Q: Which surface of the target does the binder cover?

A: The target is a DNA-binding XRE family transcriptional regulator from Oscillospiraceae. The binder, a nanobody, covers a patch of helices and a short loop, where charged and polar side chains lie beside hydrophobic ones. All structures and outcomes here are computer predictions, with no binding measurements behind them.

Q: These are the sequences, each numbered sequentially, without an antibody numbering scheme.

Target: MRGDRLADLRKDKGLTQQDLANELNISYHTISSYETNRSNPDDEMKIKIARIFDVTLDYLLGLIDEQVSFRRDNPVDLTEEGLIRAISEKHRELGEYMELLREVHKSKE

Starting nanobody: QVQLVESGGGLVQAEGSLRLSCLVSGDMFNALAIGWYRQAPGKQREFVARIGRDGSTNYADSVRGRFTISKDNSKKTLYLQMGSLQPEDTAVYYCRLISARDYWGQGTQVTVSS

Predicted complex (target, then binder):
């Protein structure tokens, strides 16, 4: 796990190491150890950290540089109007992916 | 599921006092530090005061000596006693469970007239 990214996530939320330790129910020294890469959390703890900060494991492990939210930003509006909007948006998104697929197929030649 | 509900805001004359309350639903009130923040029009939200799990308190320099934070663990309620209020204390006041997650109340308006 990238300890520097854990420290950045914590500081962005205005948390001390003790605040984060309290939330994760671990010691302050363990948080300090994670942030300096002196120890590595187990997979269960990595998942817990990713969930509470709403980031991907890929970001936390250093596979990508962009923070991506797990959280769904737009819960479905269950009124008729809301459902029509959601369906229209999905049709537009599908069209965009179909165009990308055509471009990928062209590049295979 | 956690909800935070502020109350006690209002209009008060300079040098007056107000007491804000924040009722916290759910089991997390005793697990985390909890605090007050404020946002004046056109400004960034700023820290006011916090109280830790152990009862330790911290204050922004601008309110030290005038404001007192406290909590009642049995009522799951956070308090802010505000004294010697000045017009620059005018803001929306928010309570927050201090967490990696976004646990904020809806805010309560405090307006201090000169």
């Amino acid at each position: 796990m990238r300890g520097d990214r854990l420290a950045d996530l914590r500081k962005d939320k205005g948390l001390t190491q003790q605040d984060l330790a309290n939330e994760l129910n671990i010691s302050y020294h363990t948080i300090s150890s994670y942030e300096t890469n002196r120890s590595n959390p187990d997979d269960e703890m990595k998942i817990k950290i990713a969930r509470i900060f709403d980031v991907t494991l890929d970001y936390l492990l250093g596979l990508i540089d962009e923070q991506v939210s797990f959280r769904r930003d737009n819960p479905v509006d269950l009124t008729e109007e809301g459902l029509i909007r959601a369906i229209s948006e999905k049709h537009r998104e599908l069209g965009e992916y179909m165009e990308l697929l055509r471009e990928v197929h062209k590049s295979k030649e | 599921q956690v909800q935070l509900v502020e109350s006690g805001g209002g209009l008060v004359q300079a040098e007056g006092s107000l007491r804000l309350s924040c009722l916290v639903s759910g089991d997390m009130f005793n697990a985390l530090a909890i605090g007050w923040y404020r946002q004046a029009p056109g400004k960034q939200r700023e820290f006011v005061a916090r109280i830790g799990r152990d009862g330790s308190t911290n204050y922004a320099d601008s309110v030290r000596g005038r404001f007192t934070i406290s909590k009642d663990n049995s009522k799951k309620t956070l308090y802010l006693q505000m004294g010697s209020l000045q017009p620059e204390d005018t803001a929306v006041y928010y309570c927050r469970l201090i967490s990696a997650r976004d646990y904020w109340g809806q805010g309560t308006q405090v307006t201090v007239s000169s």

How do they meet?

A: In the binder's CDR1, L32 rests on target E23. In CDR2, R50 forms a salt bridge with D19 and R53 hydrogen-bonds to N22. CDR3 reaches K13, D19, E23, I52 and F53. The binder is what gets edited, and this sequence is the initial running best.

Q: What does L32I+I34L do in CDR1?

A: It is a predicted loss. I32 lies against target E23 as leucine did, and position 34 makes no lasting contact either way, so the contacts don't explain it.

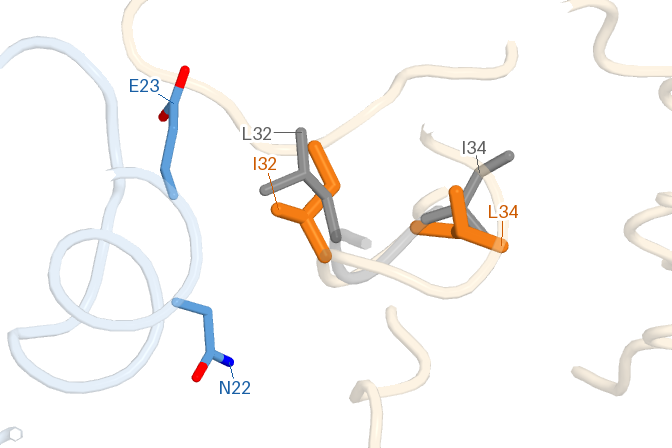
L32I+I34L near target N22 and E23, with old side chains gray, new ones orange and target residues blue. These views use one predicted model apiece and draw its polar contacts as dashes; some don't hold up in repeat predictions, and the text doesn't count them.

Q: And R50H+R53I in CDR2?

A: That variant is far less likely to bind, by the model, and has no reliable placement. Mostly neutral histidine is a poor substitute in the salt bridge to target D19, and isoleucine's side chain cannot hydrogen-bond to N22. Either could matter.

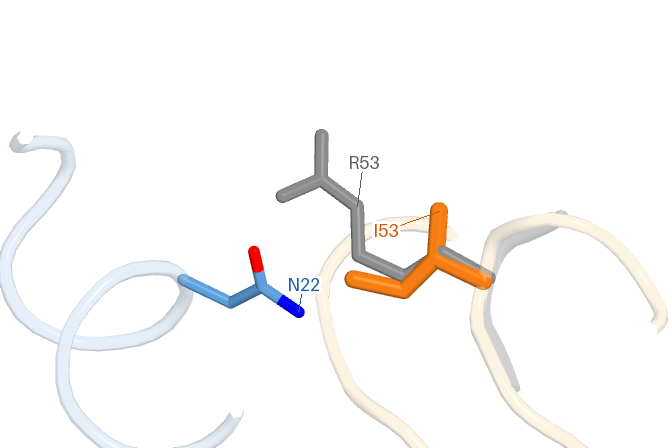
R53I by target N22, overlaid on the earlier pose.

Q: How does L32Q+S99R, spanning CDR1 and CDR3, fare?

A: It is computed to be highly unfavorable, with no convincing pose. Both original residues meet target E23, leucine by packing and serine by a hydrogen bond. Arginine complements E23's charge, but may be too large here.

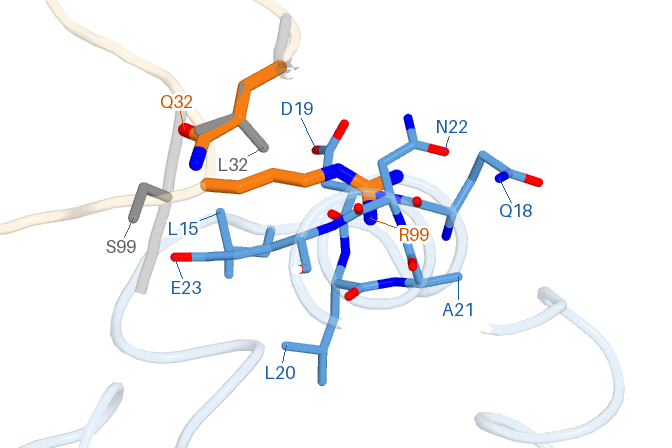
L32Q+S99R around target D19, N22 and E23, overlaid on the earlier pose.

Q: What about R50K+I98F?

A: This is a predicted gain and becomes the running best. K50 keeps the salt bridge to target D19. Where I98 lay against D19, F98 lies against L15, plausibly a better partner for a hydrophobic side chain. Binder L32 also picks up N22. Neither swap can be credited alone.

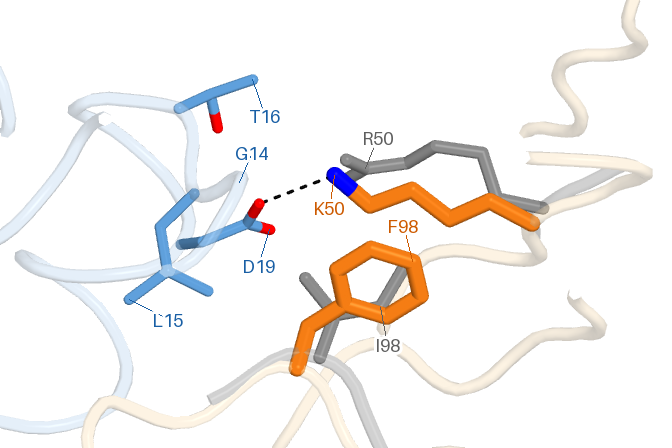
R50K+I98F beside target L15 and D19.

Q: With those carried forward, what does L32K do?

A: It brings a large predicted loss, and the model cannot settle on a pose. Leucine lies across target N22 and E23. Its nonpolar packing apparently matters more than a positive charge near the glutamate.

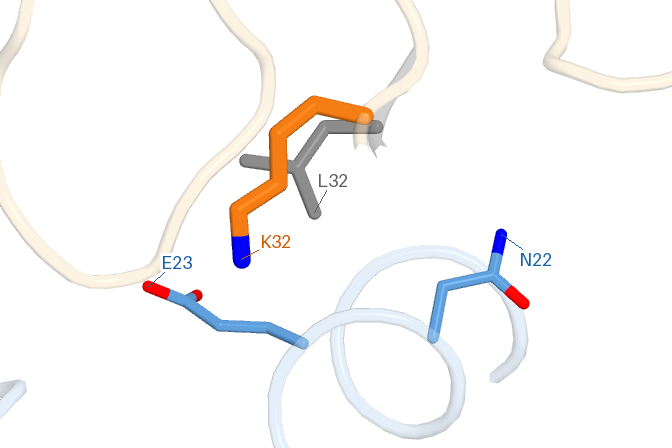
L32K by target N22 and E23, overlaid on the earlier pose.

Q: And A100V in CDR3?

A: The swap is predicted to be deleterious. Valine keeps alanine's backbone hydrogen bond to target E23 and its packing on I52 and F53. It adds packing on K13 and E23, and F98 reaches D19. But binder R101 leaves I52 and D102 loses its salt bridge to K13, so the extra bulk may displace its neighbors.

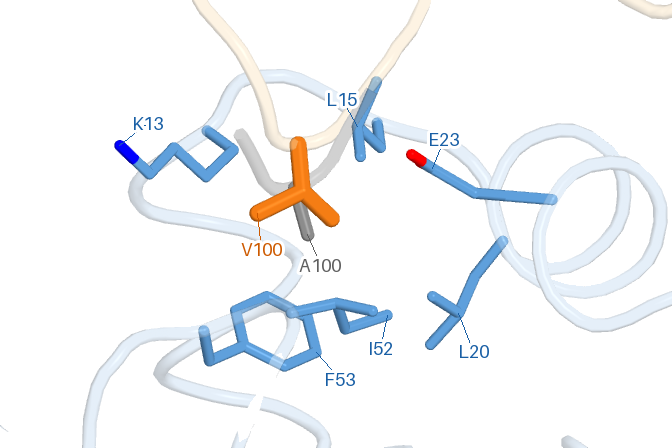
A100V among target K13, E23, I52 and F53.

Q: What happens with K50Y?

A: By the model, it is much less likely to bind, and its position on the target is uncertain. Tyrosine cannot replace lysine's salt bridge to target D19, suggesting a need for positive charge here.

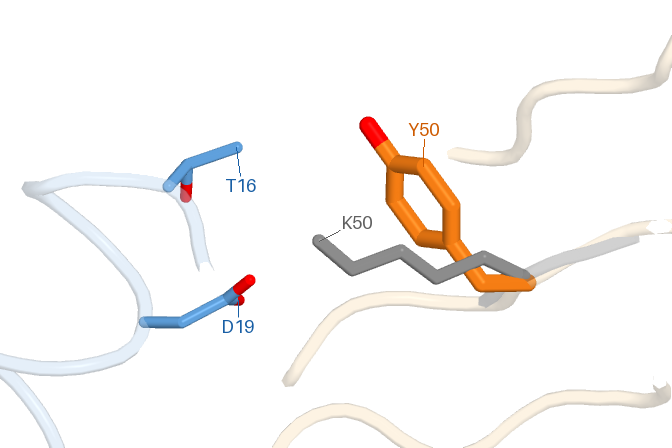
K50Y near target T16 and D19, overlaid on the earlier pose.

Q: How about K50R+R101P?

A: The pair is predicted to be strongly deleterious, leaving no trustworthy pose. Arginine at 50 pairs with target D19 in the starting design, so proline is the likelier culprit. It removes the long side chain lying on I52 and constrains CDR3's backbone.

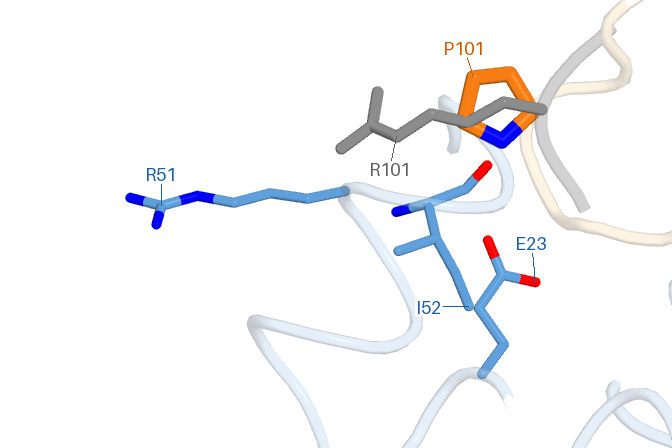
R101P near target E23 and I52, overlaid on the earlier pose.

Q: What comes of A33I+F98I?

A: A large predicted loss, without a dependable pose. Binder A33 only grazes target D19, and isoleucine may crowd that spot, while F98I removes the ring from L15. Their shares cannot be separated.

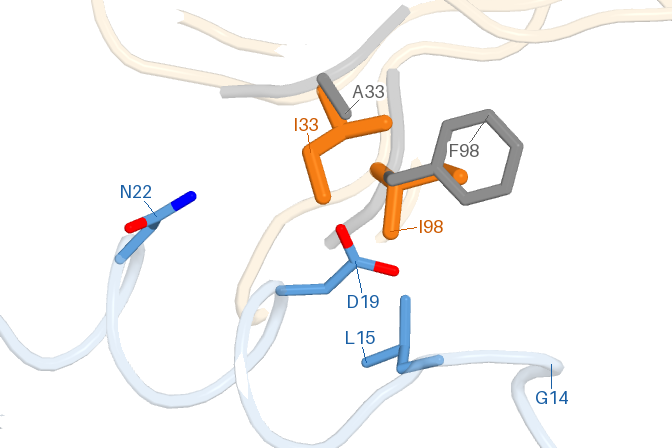
A33I+F98I near target L15, D19 and N22, overlaid on the earlier pose.

Q: And R101N?

A: It is computed to be unfavorable. Arginine packs against target I52, whereas asparagine merely brushes I52 and E23. It is probably too short to cover that hydrophobic surface.

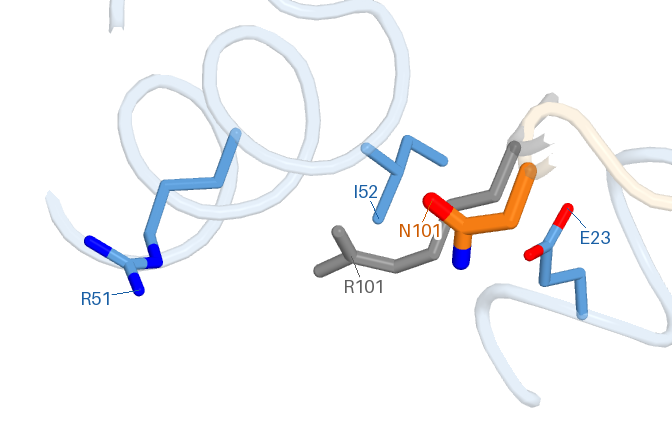
R101N beside target E23 and I52.

Q: What does F98W do?

A: It makes the binder far less likely to bind, by the model. Tryptophan keeps target L15, adds packing on D19 and hydrogen-bonds to G14's backbone, but the pose shifts. The larger ring may fit only at a cost to the wider interface.

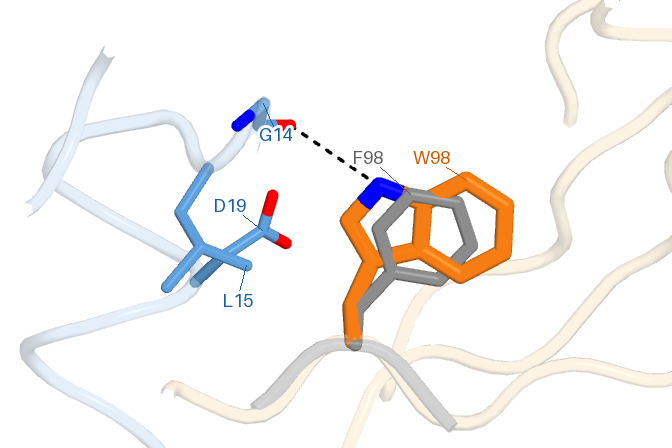
F98W beside target G14, L15 and D19.

Q: How does L32A+A100V turn out?

A: It is computed to be very unfavorable. A32 gives up target E23 and scarcely reaches N22, while V100 again adds packing as binder R101 loses I52. The drop exceeds that of A100V alone, suggesting that leucine's bulk matters.

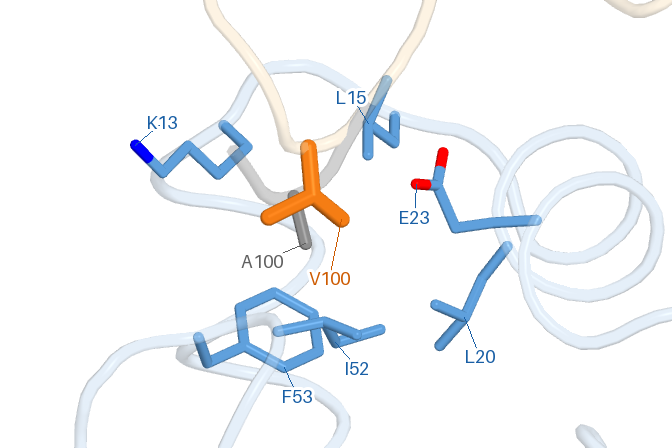
A100V among target K13, E23, I52 and F53.

Q: And R96K+R101P, both in CDR3?

A: The predicted loss is large, and no pose is convincing. Lysine keeps the charge but may miss R96's hydrogen bond to the backbone of target K13. Proline, removing the side chain that covers I52, could also be responsible.

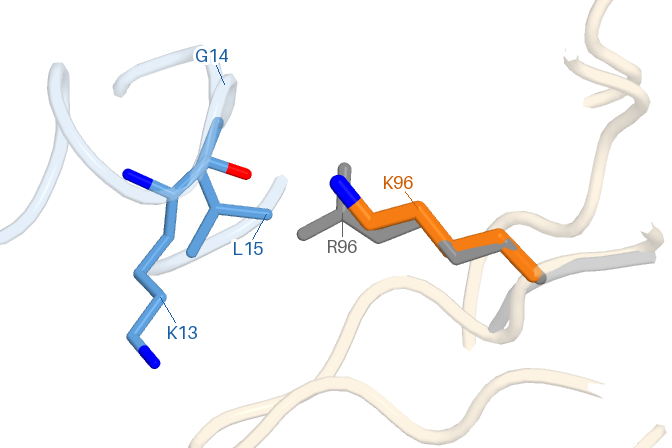
R96K near target K13 and G14, overlaid on the earlier pose.

Q: What about A31V in CDR1?

A: It is predicted to be beneficial and joins the running best. Alanine and valine both just skim target N22, so the contacts offer no explanation. Valine might help shape the loop.

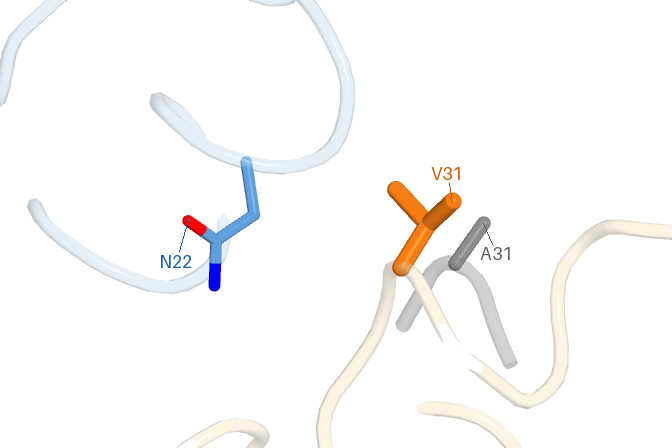
A31V beside target N22.

Q: From there, what does V31P+R96T do?

A: It is predicted to be severely deleterious. Proline skims target N22 as valine did, but threonine loses arginine's hydrogen bond to K13's backbone. Lost reach is a plausible cause, though proline may also distort CDR1.

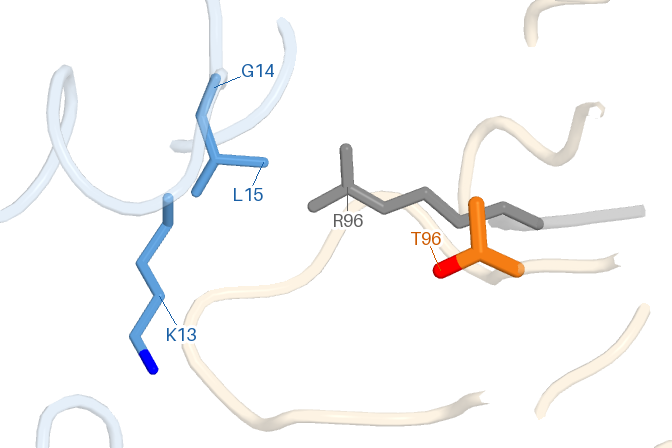
R96T near target K13, G14 and L15.

Q: And R53I+R101K?

A: This variant is less likely to bind, by the model. R53 hardly touches target N22 in the running best, while I53 packs against it, and K101 keeps arginine's contact with I52. The contacts don't account for the loss.

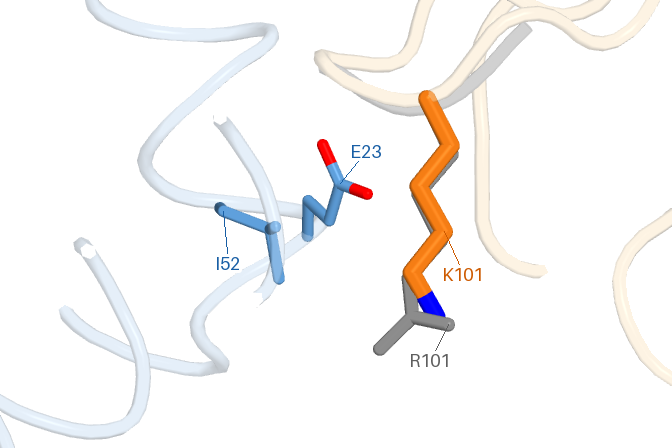
R101K beside target E23 and I52.

Q: How does R53K+R96L fare?

A: It is a large predicted loss. Position 53 stays marginal at target N22, but leucine cannot make R96's hydrogen bond to K13's backbone, and binder A100 loses its own backbone bond to K13. That points toward R96L without isolating it.

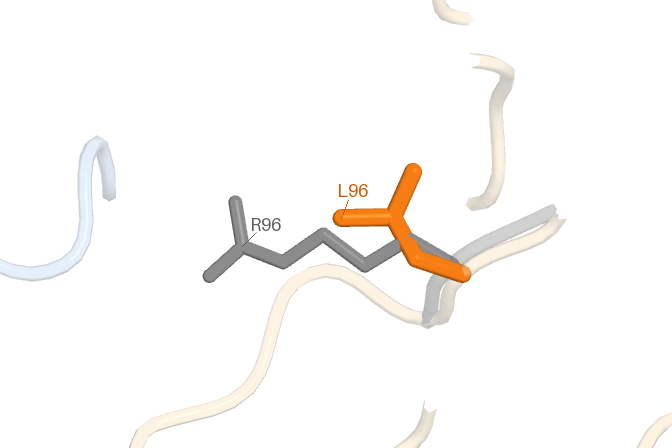
R96L, with the old binder overlaid on the new pose.

Q: Which design is best overall?

A: The one carrying A31V+R50K+I98F. By the model, it is far more likely to bind than the start, and its interface is confidently predicted.

Its sequence: QVQLVESGGGLVQAEGSLRLSCLVSGDMFNVLAIGWYRQAPGKQREFVAKIGRDGSTNYADSVRGRFTISKDNSKKTLYLQMGSLQPEDTAVYYCRLFSARDYWGQGTQVTVSS

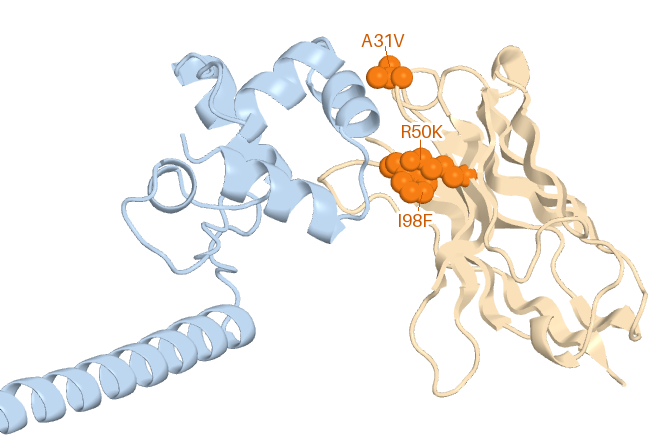
The final complex, with the target pale blue, the binder pale orange and the changed side chains as orange spheres.

Q: What does this target want from a binder?

A: The predictions favor a positive charge at binder position 50 for target D19, and leucine at 32 across N22 and E23. Valine is preferred to alanine at 31, for unclear reasons.

CDR3 carries the rest. R96 hydrogen-bonds to K13's backbone, D102 pairs with K13's charge, and S99 hydrogen-bonds to E23. Phenylalanine at 98 covers L15. A small alanine at 100 sits against I52 and F53 while its backbone bonds to K13 and E23, and arginine's long side chain at 101 covers I52.

The predictions disfavor tryptophan at 98, valine at 100, lysine at 32, tyrosine at 50 and asparagine at 101. Every variant that replaces R96 or introduces proline also loses, though always with another swap present. On this surface, added contacts can cost more than they bring when they disturb the existing fit.